The target was a VWA domain-containing protein from Clostridium perfringens.

Target sequence: MDKRGKNEVPSISINLIIDKSGSMSAEGGGVSKLTLAKEAAMKALENLREVDEISVIAFDDTYDEVVPLQKVGDKEAIKELISGFQIRGGTSIYPALEQGYNMQMQSSAKIKHTIL

Starting binder: PSDREIMRDFFDAYDRGDEDGMVRALAVVADGEVEVRIDPDGNVAIIARRRGTIFHNSISRDKLAQIRRESRESARAARAFLQLALGVPLPPHN

This is the structural model for those sequences.
């Protein structure tokens, strides 16, 4: 429902900022930190409605827009993008923070949730 | 105070487990109400309300430590975090 009835539940913009630097190959409990981060991202995606928005940044010493800011439509396509990025290089978080802010400001959502 | 001084005060309060002190540091540049929570593992949630929008930042302890290191060395890094956490724009360059 497209939908004035949805005014009662505000849409959410979730920005996931995921470390993909070399330290993320370290293991906790037999799985890599990156695997755990990707699993957490998949769980966050499953909780979103089609009216919500998602974006995903992966950072090392720069950043990649793994998932450009978009409405949650095809969750399986988004899962494939999240699954596909790989560990790389050094680490510097602040360019990813700058881009996360820029992405959140492009959204009209009234709840802007960033996960670091 | 400068963005780096704000971040220093924020992290000094974090070291004490002082959520109210963390709020007071952020309130210097916030445009609205701010709430901070520290969980038992040292992860942080910052919830800022600005002009009808809620900015909820959930930050793992490891990422918080990285933000701390970078904000100590760079005003740009400090500003990047404050903008994102509080939903406030950068001041005009001029």
């Amino acid at each position: 429902m497209d939908k004035r009835g949805k005014n009662e539940v505000p849409s959410i913009s979730i920005n996931l900022i995921i470390d993909k630097s070399g330290s993320m190959s370290a293991e906790g409990g037999g799985v890599s930190k990156l695997t755990l981060a990707k699993e957490a991202a998949m769980k966050a995606l499953e909780n979103l409605r089609e009216v919500d928005e998602i974006s995903v940044i992966a950072f090392d010493d720069t950043y990649d827009e793994v998932v450009p800011l978009q409405k949650v439509g095809d969750k399986e396509a988004i899962k494939e993008l999240i699954s596909g990025f790989q560990i790389r290089g050094g680490t510097s978080i602040y360019p990813a923070l700058e881009q996360g802010y820029n992405m959140q400001m492009q959204s009209s959502a009234k709840i802007k949730h960033t996960i670091l | 105070p400068s963005d780096r001084e704000i971040m220093r005060d924020f992290f000094d309060a974090y070291d004490r487990g002082d959520e109210d002190g963390m709020v007071r540091a952020l309130a210097v540049v916030a445009d609205g109400e701010v709430e901070v929570r520290i969980d038992p593992d040292g992860n942080v949630a910052i919830i800022a309300r600005r002009r009808g929008t809620i900015f909820h930042n959930s930050i793992s302890r490891d990422k918080l430590a990285q933000i701390r290191r970078e904000s100590r060395e760079s005003a740009r890094a400090a500003r990047a975090f404050l903008q994102l956490a509080l939903g406030v724009p950068l001041p005009p360059h001029n």

All structures were computed, as was every verdict on whether binding rose, fell or held steady.

## Candidate 1

With asparagine in place of the binder's Asp3 and serine in place of Glu35, predicted binding was essentially unchanged. Neither position made steady contact with the target, before or after. The starting design remained the baseline.

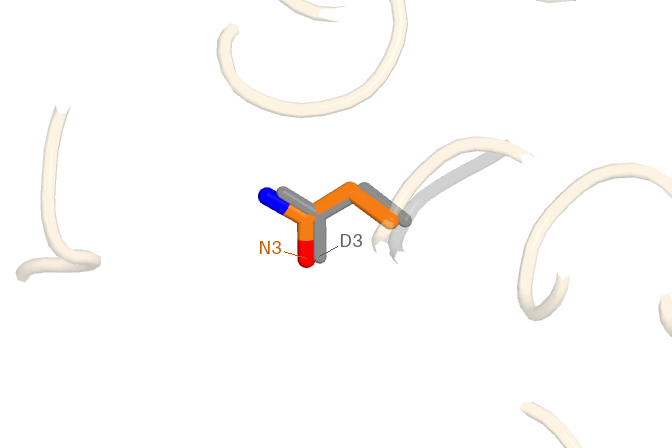
Asparagine (orange) in place of Asp3 (gray), with no target residues, blue in other close-ups, near enough to draw. Dashes in these pictures mark polar contacts in a single prediction; the description keeps to bonds found in a majority of the models.

## Candidate 2

Isoleucine in place of Gln66 and asparagine in place of Arg76 gave a design predicted to bind more tightly. In helix 3, Ile66 reached the target's Thr91 as well as Ile93. In helix 4, Asn76 still touched the target's Tyr94 but gave up the salt bridge to Glu98. The added nonpolar contact may have outweighed that loss. This became the baseline.

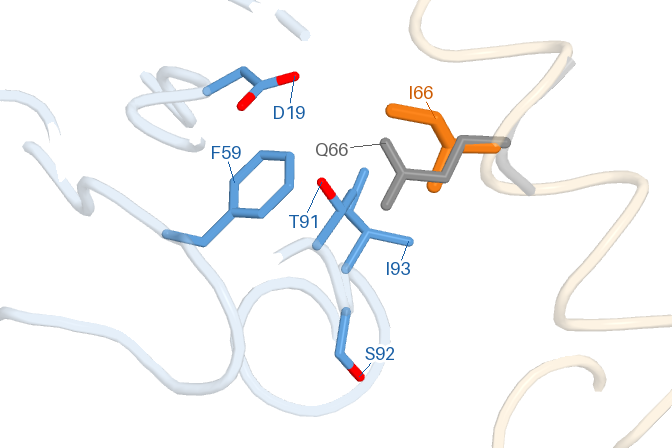
Isoleucine in place of Gln66, near the target's Thr91 and Ile93.

## Candidate 3

Carrying leucine in place of Ile59 and alanine in place of Lys63, this candidate was predicted to bind more weakly and was dropped. Both new residues still met the target's Leu116. Alanine, however, lost the lysine's contact with the target's Phe59 and its salt bridge to Asp19, a plausible cost.

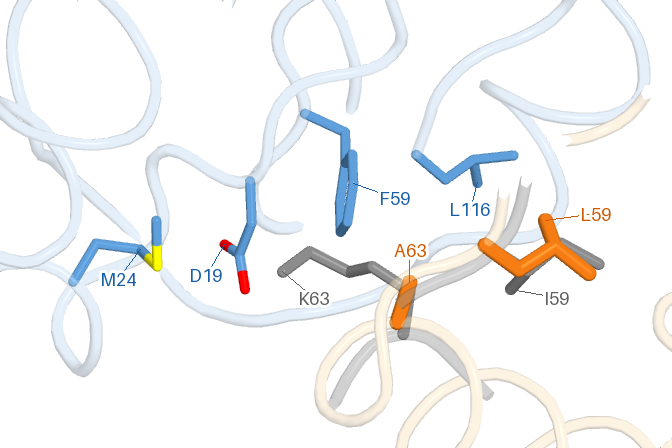
Leucine in place of Ile59 and alanine in place of Lys63, with the target's Asp19, Phe59 and Leu116.

## Candidate 4

Asparagine in place of Lys63 and lysine in place of Ile66 were predicted to tighten binding. Lys66 took over the salt bridge to the target's Asp19 and lay against Phe59, Thr91 and Ile93, while Asn63 touched Ile93 and Leu116. Lysine seemed well suited here, since its hydrocarbon stem can cover nonpolar surface while its tip meets an acid. This became the baseline.

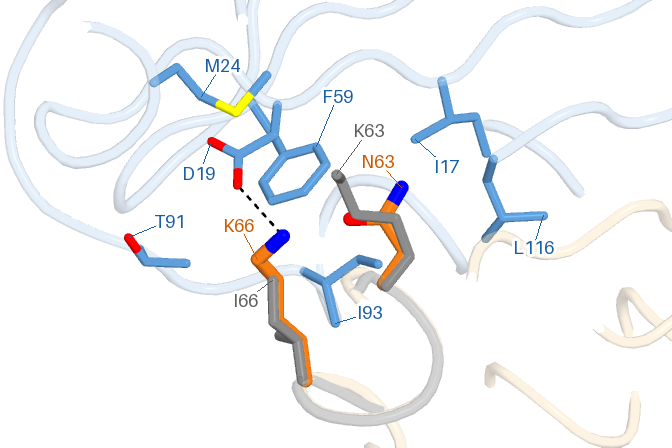
Asparagine in place of Lys63 and lysine in place of Ile66, near the target's Asp19, Phe59 and Ile93.

## Candidate 5

With arginine in place of both Lys66 and Glu70, the design was predicted to bind far more weakly. Arg66 kept the bridge to the target's Asp19 but left Phe59. Glu70 had hydrogen-bonded to the target's Ser92 and the backbone of Ile93 and Tyr94, whereas Arg70 only grazed the surface. The site probably needed a hydrogen-bond acceptor, which arginine's side chain is not. The baseline stayed.

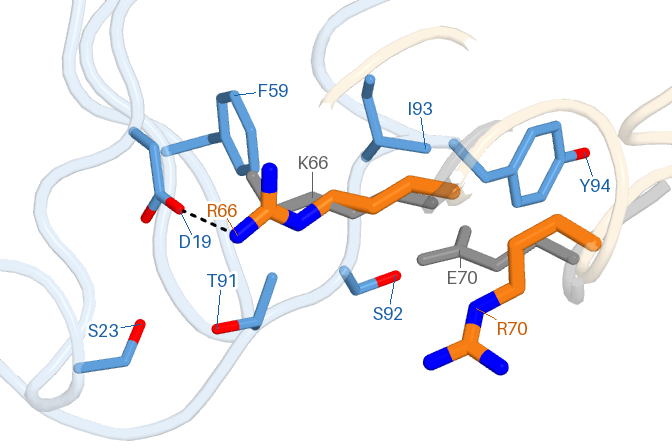
Arginine in place of Lys66 and Glu70, near the target's Asp19, Ser92, Ile93 and Tyr94.

## Candidate 6

Leucine in place of Ile54 and serine in place of Ala80 left predicted binding about level, and neither was kept. Position 54, in strand 3, bonded to the target's Lys110 and Lys112 backbone to backbone, which either residue could do. Position 80 traded the target's Tyr94 for Glu98.

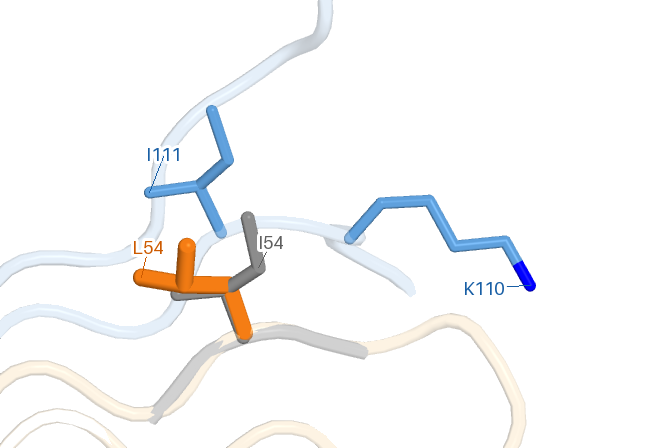
Leucine in place of Ile54, beside the target's Lys110 and Ile111.

## Candidate 7

This candidate had alanine in place of Asn63 and serine in place of Gln83, and was predicted to bind much more weakly. Ala63 kept the target's Leu116 but lost Ile93, and Ser83 still touched its Tyr101. Shorter side chains may have left gaps, though the contacts hardly explained so large a drop. Both were discarded.

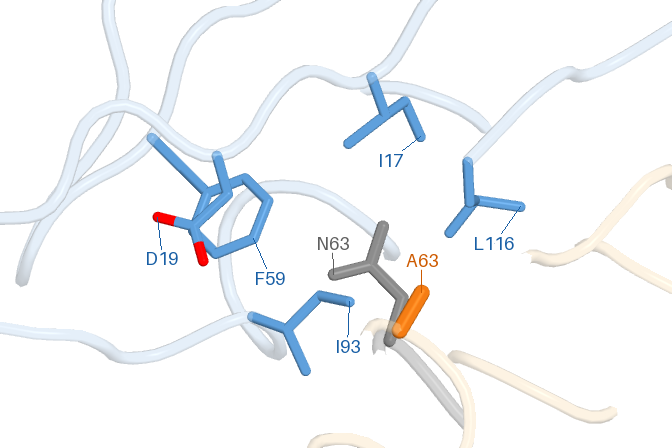
Alanine in place of Asn63, with the target's Ile93 and Leu116.

## Candidate 8

With arginine in place of Asn76 and lysine in place of Pro89, the binder was predicted to bind more tightly. Arg76 restored the salt bridge to the target's Glu98 while still resting on Tyr94. Lys89, like the proline, only brushed the target's Tyr101, but the neighboring Val88 gained a backbone hydrogen bond to that tyrosine. Either substitution could have helped, and both entered the baseline.

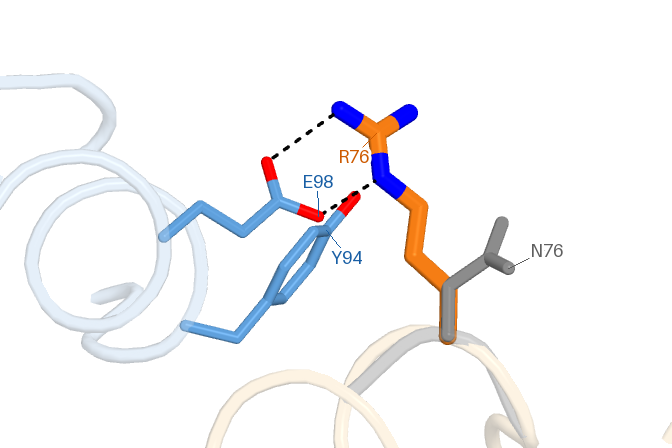
Arginine in place of Asn76, beside the target's Tyr94 and Glu98.

## Candidate 9

Glutamate in place of Asp62 and tyrosine in place of Ala77 were predicted to weaken binding sharply and were not kept. Position 62 lost a faint contact with the target's Lys33. Tyr77 met the target's Tyr94, as alanine had, but Arg76 lost its bridge to Glu98, suggesting that the ring disturbed the seating of helix 4.

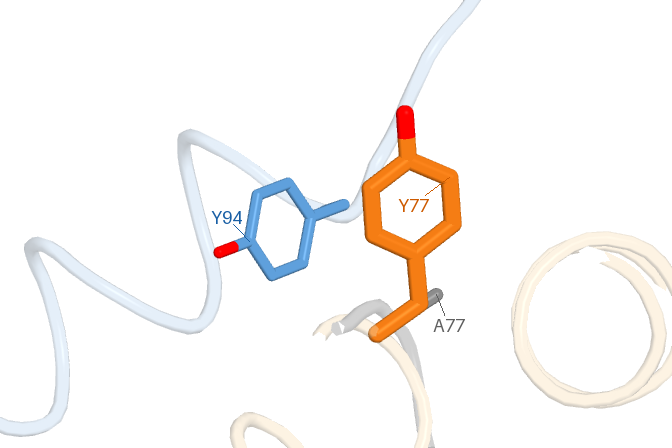
Tyrosine in place of Ala77, against the target's Tyr94.

## Candidate 10

Isoleucine in place of Ser60 and phenylalanine in place of Ile67 produced a design predicted to bind far more weakly. Ile60 kept the backbone pairing with the target's Leu116, and Phe67 still met Ile93 and Leu97. The binder's Lys66 slipped off Ile93, perhaps through crowding, but the contacts explained little else. The baseline held.

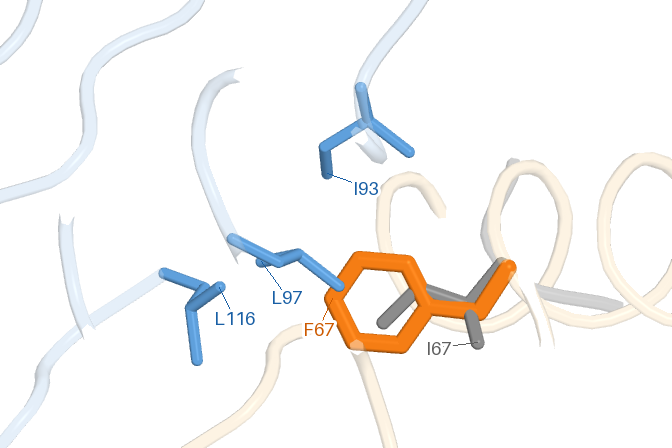
Phenylalanine in place of Ile67, near the target's Ile93 and Leu97.

## Candidate 11

With alanine in place of Gly52 and tyrosine in place of Asn63, predicted binding became much weaker, so both were dropped. Position 52 stayed on the fringe of the target's Lys110. Tyr63 reached the target's Phe59 and hydrogen-bonded to the backbone of Asp19, but Lys66 lost Thr91 and Ile93, and Ile67 lost Leu97. The ring may have displaced its neighbors on helix 3.

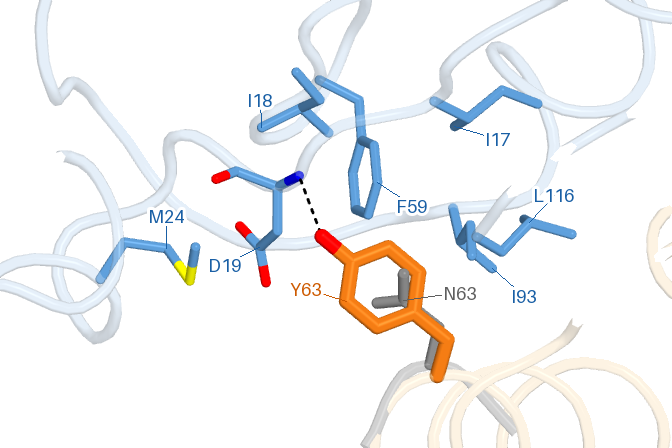
Tyrosine in place of Asn63, near the target's Asp19, Phe59 and Leu116.

## Candidate 12

A design with tyrosine in place of Gly52 and leucine in place of Arg76 was predicted to bind far more weakly and was set aside. Tyr52 only skimmed the target's Lys110, and Leu76 kept Tyr94 without bridging to Glu98. Asn76 had been tolerated without that bridge, so losing a flexible loop glycine may also have mattered.

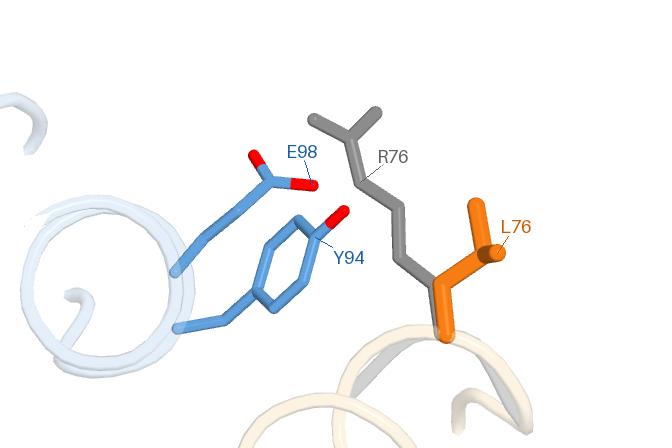
Leucine in place of Arg76, with the target's Tyr94 and Glu98.

## Candidate 13

Glutamine in place of both Phe55 and Glu70 was predicted to make binding much weaker. Gln70 preserved the hydrogen bonds to the backbone of the target's Ile93 and Tyr94, though without a charge. Gln55 bonded to the target's Thr114 but abandoned Met105 and Lys112, probably a poor trade for the ring's nonpolar cover. Neither was kept.

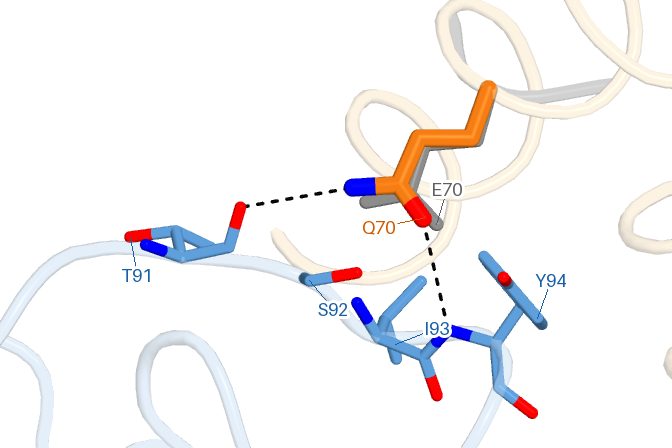
Glutamine in place of Glu70, beside the target's Thr91, Ser92, Ile93 and Tyr94.

## Candidate 14

With isoleucine in place of both Thr53 and Lys66, the candidate was predicted to bind more weakly. Ile53 kept the target's Lys110 and Lys112. Ile66 still covered Phe59, Thr91 and Ile93 but could not pair with Asp19. Unlike in candidate 2, there was no Lys63 to supply that charge, which may explain the decline. The baseline stood.

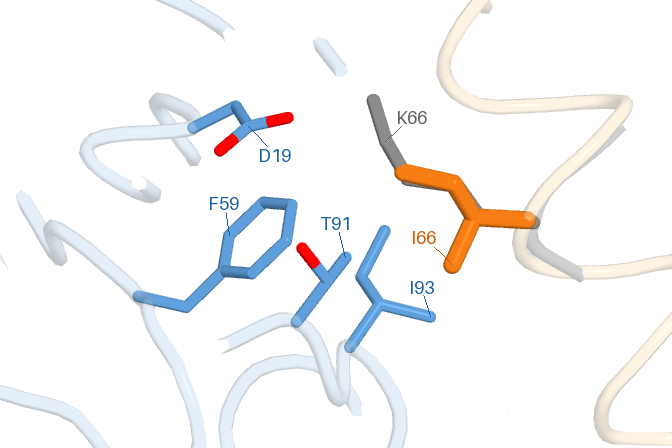
Isoleucine in place of Lys66, near the target's Asp19, Phe59, Thr91 and Ile93.

## Candidate 15

Glutamate in place of Phe55 and tyrosine in place of Leu84 were predicted to weaken binding greatly and were discarded. Glu55 lost the target's Met105. Tyr84 left the target's Tyr101, reached Ile17, Gly100 and Leu116, and hydrogen-bonded to Thr114. Meanwhile the binder's Thr53 lost Lys110 and Ser58 lost its bond to His113, hinting that strand 3 had shifted.

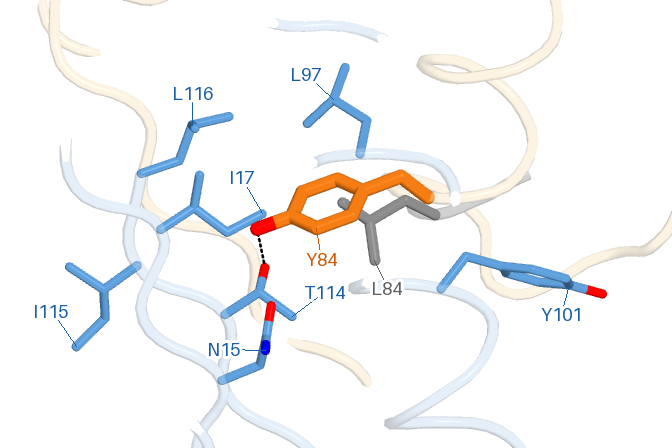
Tyrosine in place of Leu84, among the target's Ile17, Leu97, Thr114 and Leu116.

## Candidate 16

With arginine in place of Ile59 and alanine in place of Leu84, the design was predicted to bind much more weakly. Arg59 put a charged residue against the target's nonpolar Leu116. Ala84 kept Leu97 but fell short of Tyr101 and Thr114, probably leaving a hollow. The baseline was retained.

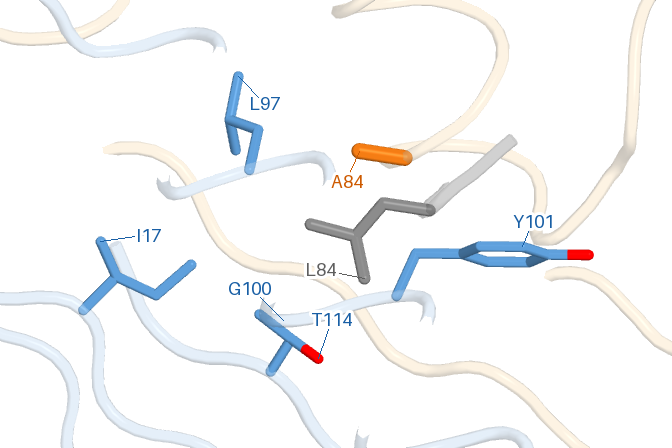
Alanine in place of Leu84, with the target's Leu97, Tyr101 and Thr114.

## Candidate 17

Leucine in place of Ile67 and aspartate in place of Arg76 gave a candidate predicted to bind far more weakly. Leu67 made only glancing contact with the target's Ile93 and Leu97, suggesting that shape mattered as well as hydrophobicity. Asp76 kept Tyr94 but replaced the bridge to Glu98 with a probably repulsive charge. Both were dropped.

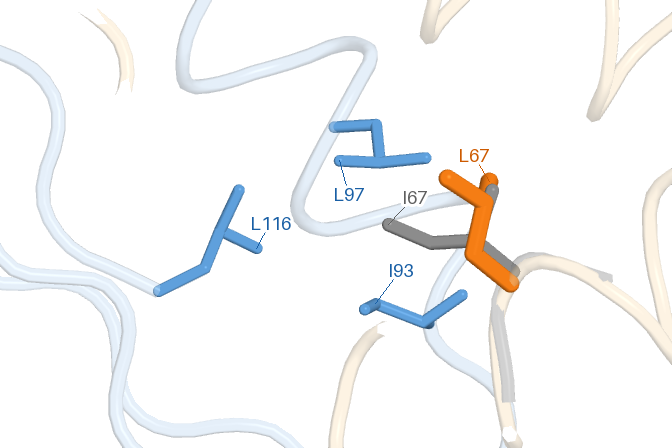
Leucine in place of Ile67, near the target's Ile93 and Leu97.

## What the predictions favored

The best design was candidate 8, predicted to bind far more tightly than the start, with a confidently modelled interface. It carried asparagine in place of Lys63, lysine in place of Gln66 and lysine in place of Pro89.

Final binder: PSDREIMRDFFDAYDRGDEDGMVRALAVVADGEVEVRIDPDGNVAIIARRRGTIFHNSISRDNLAKIRRESRESARAARAFLQLALGVKLPPHN

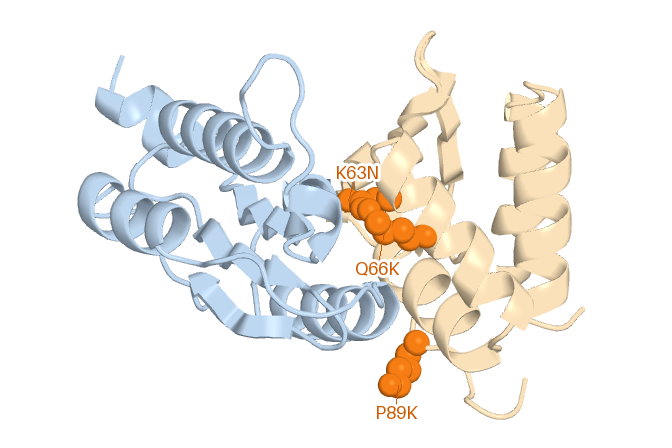
The final complex, with the target pale blue, the binder pale orange and side chains differing from the start as orange spheres.

Because substitutions came in pairs, each position's preference remained an inference. The predictions favored a binder strand, running from Ile54 to Ser60, paired by its backbone with the target's Lys110 to Leu116, with nonpolar Phe55 covering the target's Met105.

On the binder's helix 3, they favored a mid-sized asparagine at 63, lysine at 66 for the target's Asp19, isoleucine at 67 against Ile93 and Leu97, and glutamate at 70 accepting backbone hydrogen bonds. On helix 4, they favored arginine at 76 for the target's Glu98, a small residue at 77, and leucine at 84 between Leu97, Tyr101 and Thr114.

They disfavored designs with aromatic rings at binder positions 63, 67, 77 or 84, alanine at 63 or 84, polar residues at 55, replacements for Gly52, reversed charges at 70 or 76, or no positive partner for the target's Asp19.